The target is a NUDIX domain-containing protein from Candidatus Aenigmatarchaeota archaeon.

Target sequence: MQKIFVAFHSIIEKDGKILVLKRSSKDPFSADCWDLPGGVMNFGEEVVAALKREVKEECGLEIETLSPMDVSTRIDNEEQYVAVTFICEYKSGTVKLSKDHSEFKWVDAKKVPDLEDLNWVLEKAIYPYIEFTSI

Starting minibinder sequence: DLKKKIAKYLSRSMQNRILAFINFGQGNEELEDISMELGQQFLKHFFKKEPKALLELFGIDPDKIDEIPEEKIEEFFKALQ

Predicted complex (target, then binder):
């Protein structure tokens, strides 16, 4: 039976910038890459709840969802990953990273492509995000 | 022709983005509901930014965008394909 995983990621907007997290140097797949907060949805979990849980776990923030914005798919070793990216609004909290990330930045979205080593989800989502918000 | 009228108001990039939401759940019963739900959310957010002429093409009241019947949304999705 083929396995499909759905992951939710957040472009969190605060004061005209978005939050990016740097993955730990010990990450087995994308060490030291810039990424969005997010992760795989638990079985039976509601979409917005999954998104808020992941953001809280990874960076300690409270958010509100505004809209899904992008969906991208990657297949590795008979596993399919469907990554859905939401535009979210910062509500409260100070960034507090889990052990899975070593660094964070609030950055101008148009400068994100200038960062070295983007994780595939961030790389795929940032261009439609820039297009979507330019109008 | 409905497809030609849609192309007048929507860029190819936007059409492809909507199609991506429609298609990622295809063939998987558990994902089809999520795919449709997310596609509808994206569409409703997108419609806030588009010309009223596009909304009127589908008989959609801009002031009642959250109340769009599902069959009209499905007509729109089918026209994109």
């Amino acid at each position: 039976m083929q396995k499909i995983f759905v992951a939710f990621h957040s472009i969190i907007e605060k004061d005209g910038k978005i939050l990016v997290l740097k993955r730990s140097s010990k990450d087995p797949f994308s060490a030291d890459c810039w990424d969005l907060p997010g992760g795989v949805m638990n079985f039976g979990e509601e979409v917005v709840a999954a998104l808020k849980r992941e953001v809280k776990e990874e960076c300690g923030l409270e958010i509100e969802t505004l809209s899904p914005m992008d969906v991208s798919t990657r297949i590795d070793n008979e596993e399919q990953y469907v990554a859905v990216t939401f535009i979210c609004e910062y509500k409260s909290g100070t960034v507090k990273l889990s052990k899975d990330h070593s660094e964070f930045k609030w950055v101008d979205a148009k400068k994100v492509p200038d960062l070295e080593d983007l994780n595939w989800v961030l790389e795929k989502a940032i261009y439609p995000y820039i297009e979507f918000t330019s109008i | 022709d409905l497809k030609k009228k849609i192309a007048k108001y929507l860029s190819r990039s936007m059409q492809n983005r909507i199609l991506a939401f429609i298609n990622f759940g295809q063939g998987n019963e558990e994902l089809e509901d999520i795919s449709m739900e997310l596609g509808q959310q994206f569409l409703k957010h997108f419609f806030k930014k588009e010309p009223k002429a596009l909304l009127e093409l589908f008989g959609i009241d801009p002031d009642k965008i959250d109340e769009i019947p599902e069959e009209k949304i499905e007509e729109f999705f089918k026209a994109l394909q």

All structures and binding effects described here are computed predictions, and none has been measured.

The first candidate combines Asn28Leu, Leu38Val and His45Asn, and by the model's reckoning it binds more weakly than the starting sequence, which serves as the working design. Leu38, in the binder's third helix, originally rests against target Pro68, Val84 and Phe86, whereas the shorter valine only grazes target Ile4. Asn45 gives up the histidine's contacts with target Ser67 and Phe132, and loop residue 28 moves from the edge of target Ile4 onto Val71. The binder also docks differently, so the loss cannot be assigned to one replacement.

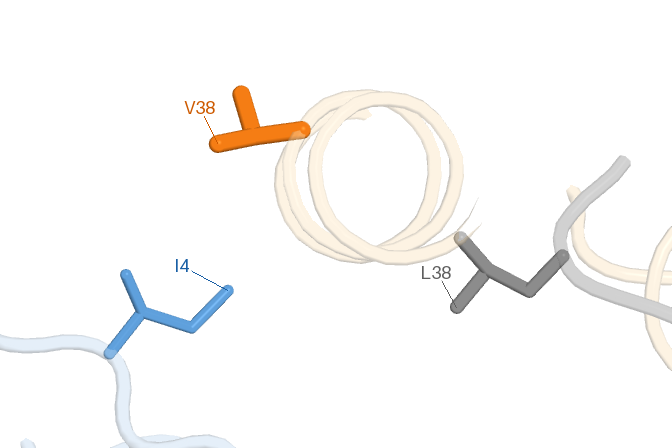
Leu38Val near target Ile4, with the old binder laid onto the new pose; the old side chain is gray, the new one orange and target residues blue. The close-ups each come from a single predicted structure, whose polar contacts are dashed; the text follows the consensus of the predictions, so the two can differ.

Asn28Met on its own is predicted to make the binder much looser than the working design. The loop asparagine has only a glancing contact with target Ile4, yet with methionine there is no reliable docking arrangement. That contact hardly explains the result; asparagine may instead help shape the turn between the second and third helices.

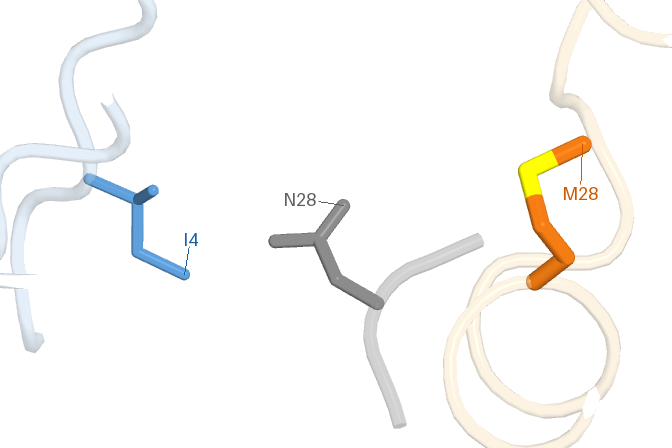
Asn28Met beside target Ile4, with the variant laid onto the earlier design's pose.

Phe24Ile makes predicted binding weaker. The phenylalanine, in the binder's second helix, lies against Val71 and Val82 on the target's strands, while the isoleucine variant cannot be placed with confidence. A smaller, branched side chain may cover these valines less well than a broad ring.

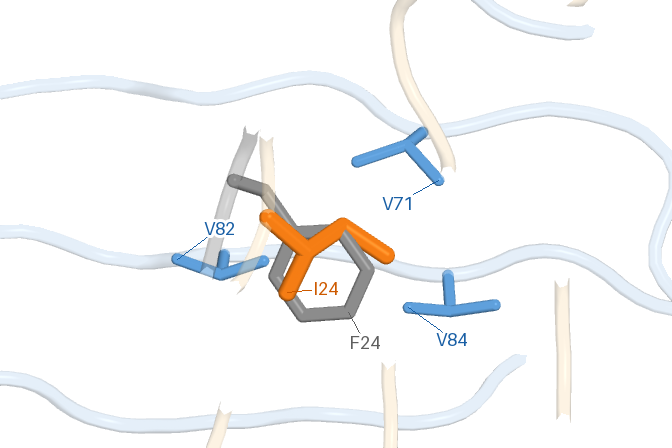
Phe24Ile with target Val71, Val82 and Val84.

Swapping in Ser11Ile is expected to leave a much weaker binder. Ser11 sits in the loop before the second helix, just within reach of target Glu131, and the variant has no dependable pose. Isoleucine adds bulk and removes a hydroxyl, plausibly a poor trade beside a carboxylate.

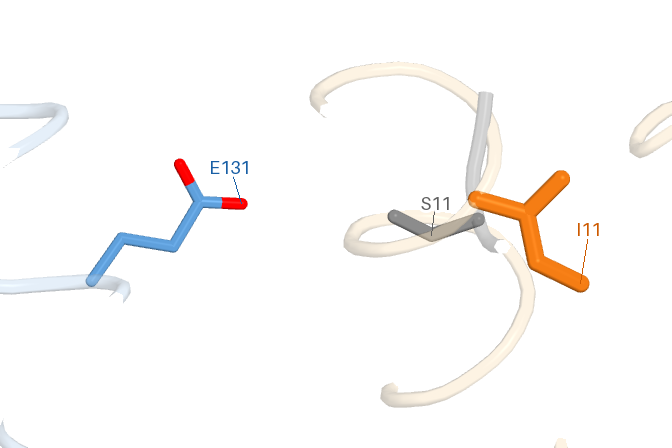
Ser11Ile next to target Glu131.

Leu31Ala is flagged for a large predicted loss of affinity. Leu31, in the binder's third helix, nestles against target Ile4 and Val6, and with alanine the docking becomes uncertain. A methyl group probably cannot reach across this hydrophobic patch as leucine does.

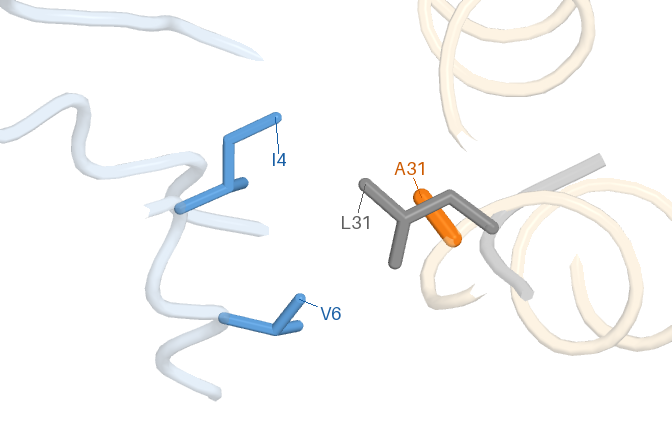
Leu31Ala with target Ile4 and Val6.

The Phe24Val candidate is, by the model's reckoning, a weaker binder than the working design. Valine still meets target Val71 and Val82, as phenylalanine does. Keeping the same partners appears insufficient, perhaps because the smaller side chain buries less of their surface.

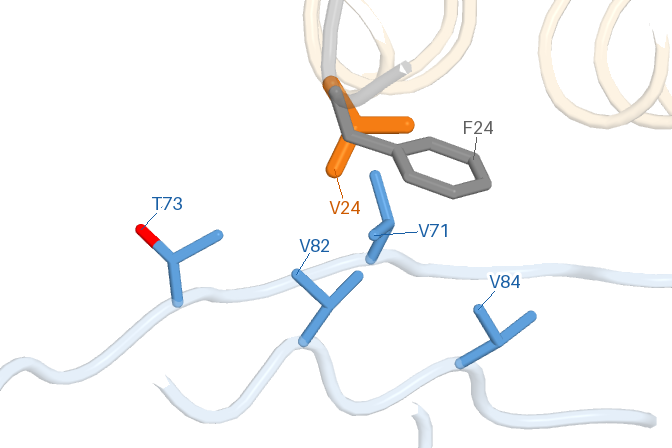
Phe24Val with target Val71, Thr73, Val82 and Val84.

Phe24Leu likely loosens binding too, according to the prediction. Leucine keeps the contacts with target Val71 and Val82, and elsewhere binder Met14 reaches target Phe132 and binder His45 reaches target Leu66, without making up the difference. Leucine lacks the beta branch of valine and isoleucine, so their common shortcoming is more likely the missing size and flat face of the ring.

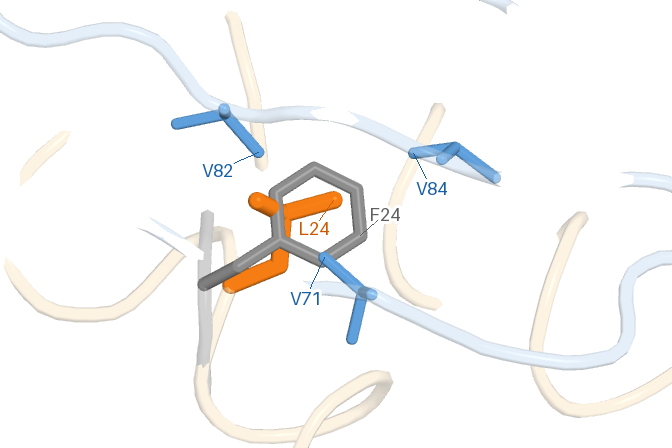
Phe24Leu with target Val71, Val82 and Val84.

Together, Phe24Val, Asn28Thr and Ile34Ser make computed binding far weaker, and no trustworthy pose emerges. The candidate removes the ring from target Val71 and Val82, alters the loop near target Ile4, and puts a polar serine where the third helix brushes target Met41 and Val47. Phe24Val alone costs less, which suggests that one or both of the other replacements add to the damage.

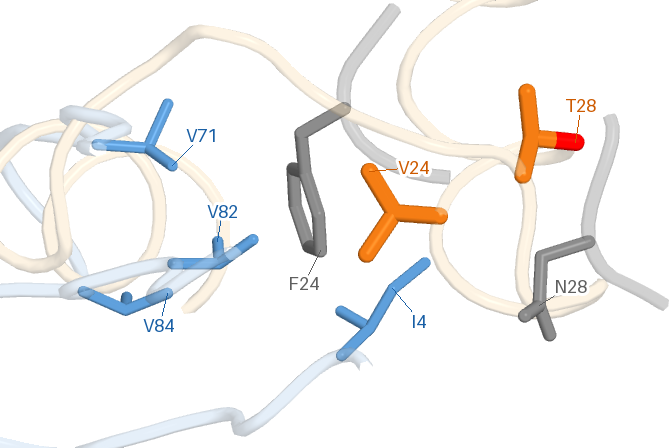
Phe24Val and Asn28Thr with target Ile4, Val71, Val82 and Val84, the variant laid onto the earlier design's pose.

Swapping in Arg17Gln, Ala20Pro and Leu38Ala should leave a much weaker binder, the model predicts, with no settled position on the target. Arg17, in the second helix, leans on target Pro128 and forms a salt bridge with Glu131, which neutral glutamine cannot do. Proline is liable to distort that helix where Ala20 skims target Val71, and alanine at 38 is too short to replace leucine against target Pro68, Val84 and Phe86. Any of these could contribute.

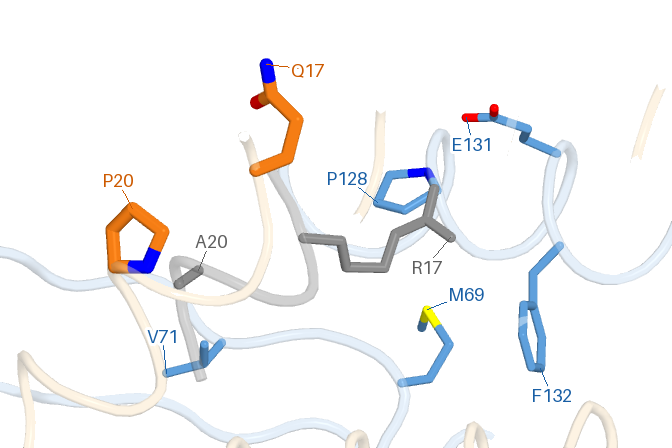
Arg17Gln and Ala20Pro with target Met69, Val71, Pro128, Glu131 and Phe132, the variant laid onto the earlier design's pose.

The combination of Ser11Tyr, Arg17Ile and Phe42His is flagged for a steep predicted drop in affinity, and its docking is unresolved. The binder loses both the hydroxyl of serine and the charge of arginine near target Glu131. In the third helix, a smaller, more polar histidine replaces the ring that lies on target Pro68, Met69 and Phe132. Each change looks chemically unfavorable, but their shares cannot be separated.

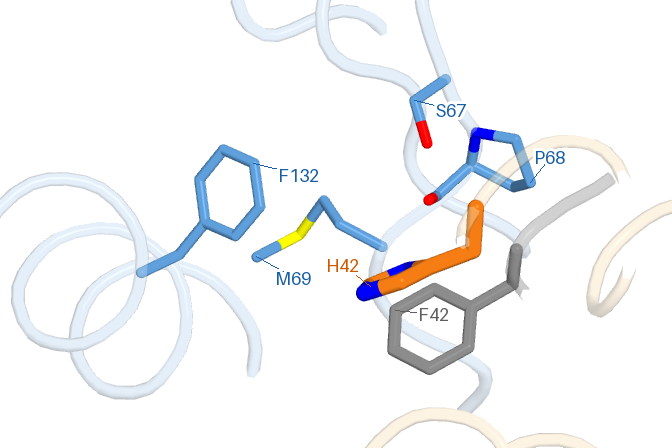
Phe42His with target Ser67, Pro68, Met69 and Phe132.

By the model's reckoning, Ile73Tyr binds more strongly than the working design, and it is carried forward. Neither residue at this position in the binder's fifth helix makes lasting contact with the target. The gains appear elsewhere: binder Arg17 now lies against target Asp70 and forms a salt bridge with it, and binder Phe46 meets target Ile135. The effect is presumably indirect, perhaps through the way the binder's helices settle together.

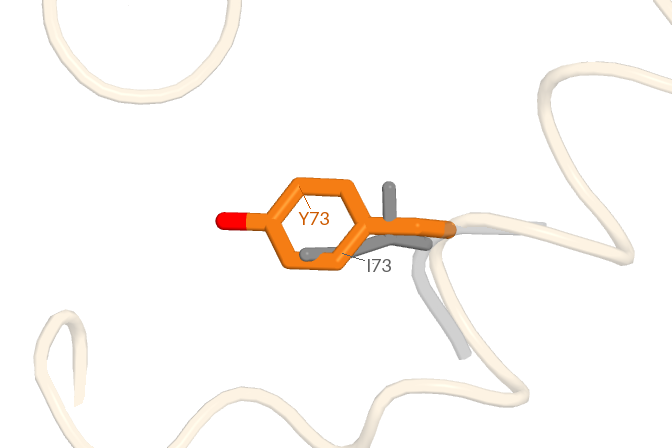
Ile73Tyr, with no target residue close enough to be drawn.

Arg17His with Lys49Arg and Glu50Asp is predicted to make binding neither tighter nor looser, so the working design stays. His17 loses the salt bridge to target Asp70 but remains against Asp70 and Pro128, reaches Phe132 and hydrogen-bonds to the backbone of Met69. At the end of the third helix, Arg49 trades target Phe132 and Ile135 for Thr133, including a backbone hydrogen bond. The shorter Asp50 in the following loop lets go of target Ile135, and binder His45 and Phe46 lose their contacts with target Phe132 and Ile135, respectively. Gains and losses seem to cancel, so the arginine's salt bridge is dispensable in this combination.

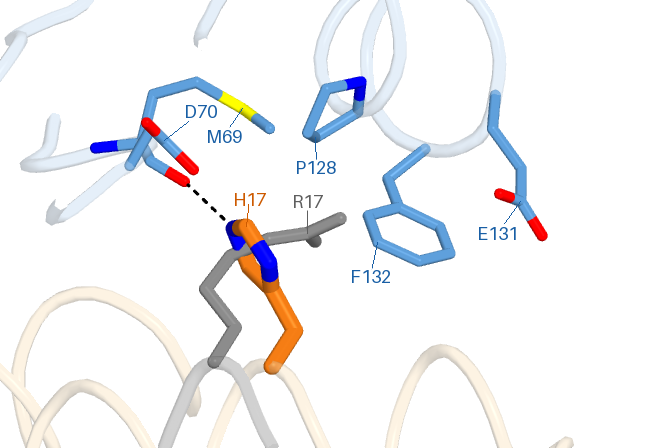
Arg17His with target Met69, Asp70, Pro128, Glu131 and Phe132.

Phe24Leu, now in the Tyr73 background, makes modelled binding weaker. Leucine again touches target Val71 and Val82, but binder Arg17 loses its contact and salt bridge with target Asp70, and binder Glu50 leaves target Ile135. The preference for phenylalanine thus holds in both backgrounds, and the ring may help seat distant parts of the interface.

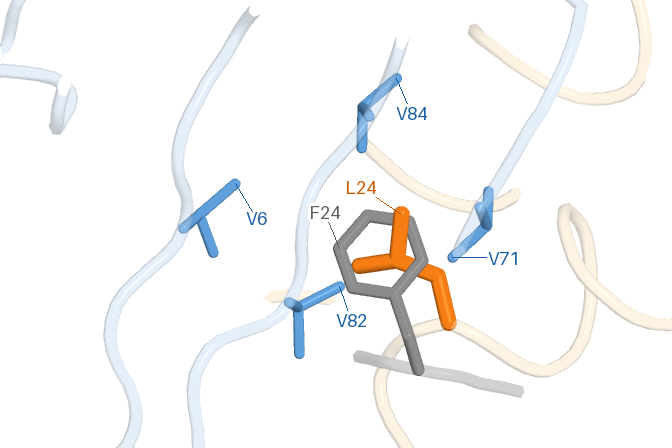
Phe24Leu with target Val6, Val71, Val82 and Val84.

Swapping in Ser11Asp, Ala20Met and Phe24Gln is expected to leave a far weaker binder, and the model finds no convincing complex. In the working design Ser11 hydrogen-bonds to target Glu131, where aspartate would bring like charges together. Methionine may crowd the spot where Ala20 just reaches target Val71, and glutamine offers a polar amide to the hydrophobic Val71 and Val82. These explanations are plausible, though none is isolated.

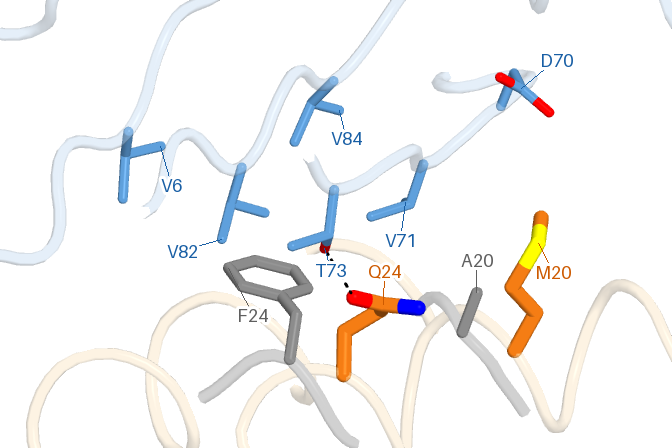
Phe24Gln and Ala20Met with target Val6, Asp70, Val71, Thr73, Val82 and Val84.

His45Ala is flagged for a predicted gain in affinity and joins the working design. The histidine, in the third helix, presses on target Ser67 and Phe132, while alanine only grazes them. Less contact is better here, possibly because alanine favors the helix or avoids wedging a polar ring into the interface. Both ideas are compatible with the earlier Asn45 candidate, although its other replacements obscure the comparison.

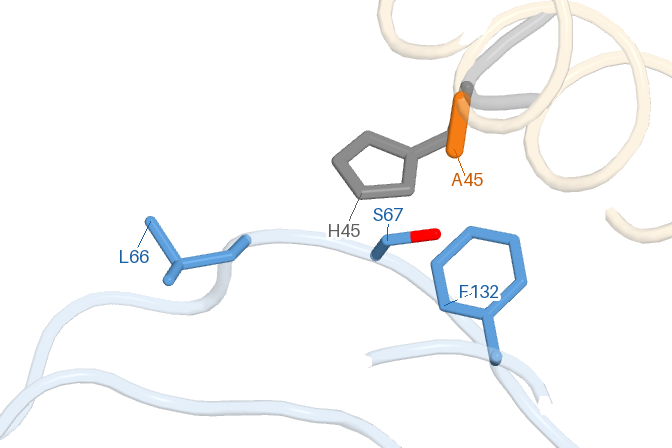
His45Ala with target Leu66, Ser67 and Phe132.

The candidate with Ile18Val, Ile34Leu and Phe42Tyr is, by the model's reckoning, a stronger binder than the working design, and all three replacements are kept. Tyr42 preserves the aromatic contact with target Pro68, Met69 and Phe132 while adding a hydroxyl. Leu34 lightly touches target Phe8 and Val47 in place of Met41 and Val47, and position 18, in the second helix, stays clear of the target. Binder Met14 gains contacts with target Glu131 and Ile135, and binder Leu31 with target Ile4. These conservative changes may refine the overall fit, but the credit belongs to the set.

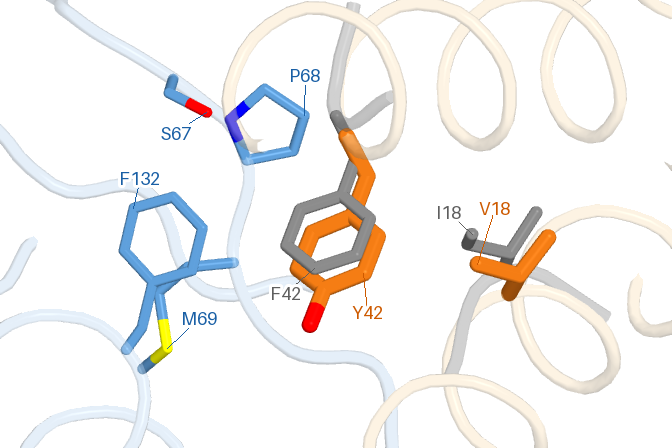
Phe42Tyr and Ile18Val with target Ser67, Pro68, Met69 and Phe132.

Arg17Phe, Phe24Ala and Leu31Phe together are predicted to make binding much looser than in the working design, leaving no reliable pose. Phe17 cannot form the arginine's salt bridges with target Asp70 and Glu131, and Ala24 strips most of the side chain from target Val71 and Val82. Phe31 may be too bulky against target Ile4 and Val6, but the accompanying changes leave that open.

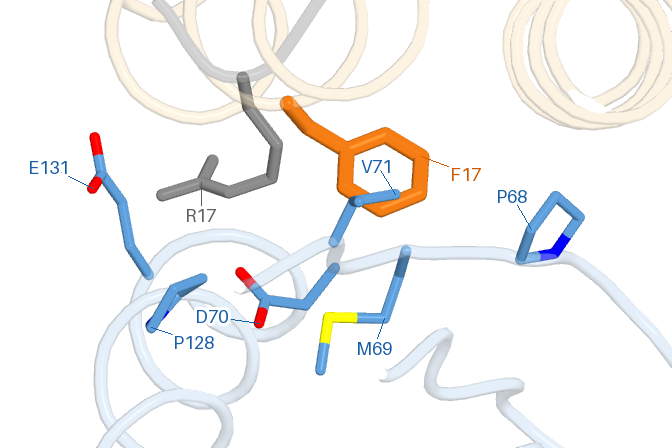
Arg17Phe with target Pro68, Met69, Asp70, Val71, Pro128 and Glu131.

Combining Phe24Leu, Leu38Tyr and Glu50Asp makes predicted binding far weaker, and the binder's placement becomes uncertain. Leucine at 24 is already known to fare worse against target Val71 and Val82, and aspartate shortens the side chain that reaches target Ile135. Tyrosine may overfill the space Leu38 occupies among target Pro68, Val84 and Phe86. It is a reasonable suspect for the extra loss, though it is not tested alone.

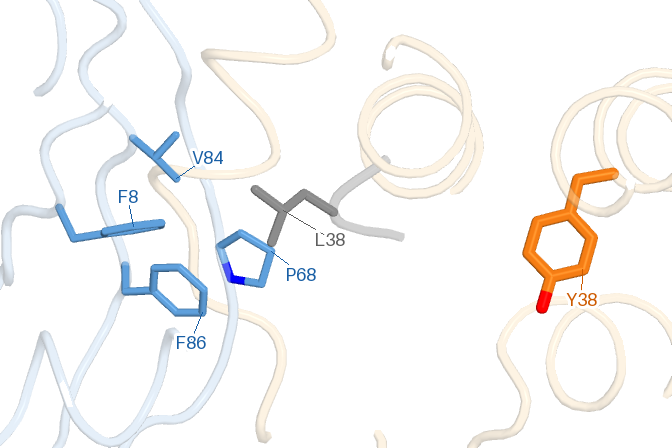
Leu38Tyr with target Phe8, Pro68, Val84 and Phe86, the variant laid onto the earlier design's pose.

Swapping in Phe21Val is expected to leave a much weaker binder than the working design. From the second helix, Phe21 spans target Pro68, Met69, Asp70 and Val71, whereas valine reaches only Val71. Binder Phe24 picks up target Val84, but binder Leu31 loses target Ile4. The ring's broad coverage of this strand appears central to the interface.

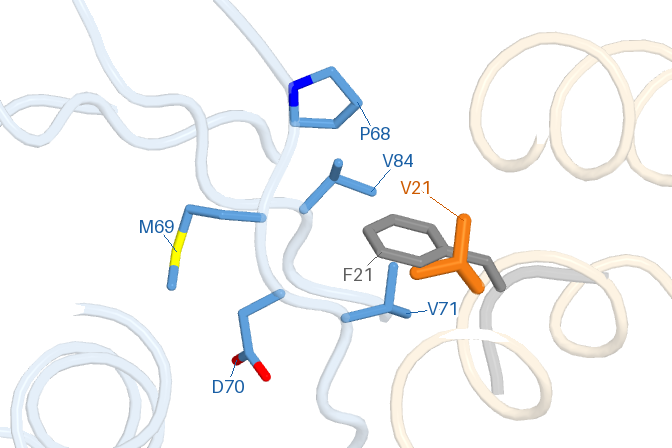
Phe21Val with target Pro68, Met69, Asp70, Val71 and Val84.

The best design overall carries Ile18Val, Ile34Leu, Phe42Tyr, His45Ala and Ile73Tyr. It is predicted to bind far better than the starting sequence, with a confidently modelled interface.

Final sequence: DLKKKIAKYLSRSMQNRVLAFINFGQGNEELEDLSMELGQQYLKAFFKKEPKALLELFGIDPDKIDEIPEEKYEEFFKALQ

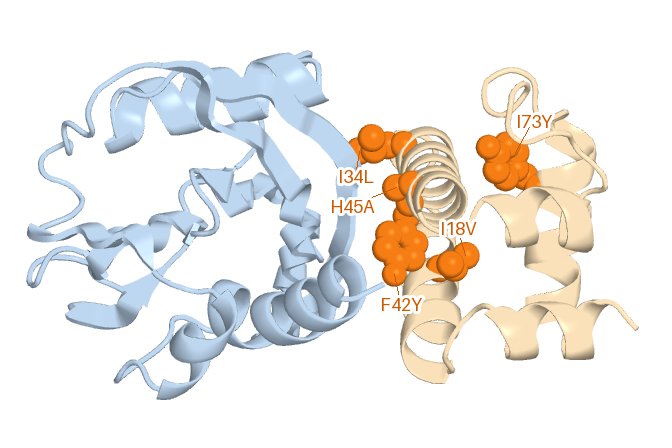
The final complex, with the target pale blue, the binder pale orange and side chains that differ from the start shown as orange spheres.

The predictions favor a binder that covers this target's hydrophobic strands with well-fitted side chains. The clearest preferences are phenylalanine at binder position 21, over target Pro68 to Val71, phenylalanine at 24, against target Val71 and Val82, and leucine at 31, against target Ile4 and Val6. Shrinking any of these weakens predicted binding. Leu38 against target Pro68, Val84 and Phe86, and tyrosine or phenylalanine at 42 against target Pro68, Met69 and Phe132, complete this surface, although the evidence for both comes from combined replacements.

Around target Asp70 and Glu131, the predictions favor polar partners: binder Ser11 and Ser13 hydrogen-bond to Glu131, and Arg17 forms salt bridges with both acids, with histidine tolerated at 17 in one combination. Binder Met14, Phe46, Lys49 and Glu50 gather around target Ile135. Alanine is preferred to histidine at binder position 45, and Tyr73 helps from outside the interface. The changes to avoid are smaller side chains in place of the central rings or Leu31, and bulky hydrophobic replacements for loop residues Ser11 and Asn28, whose light contacts in the starting design understate their predicted importance.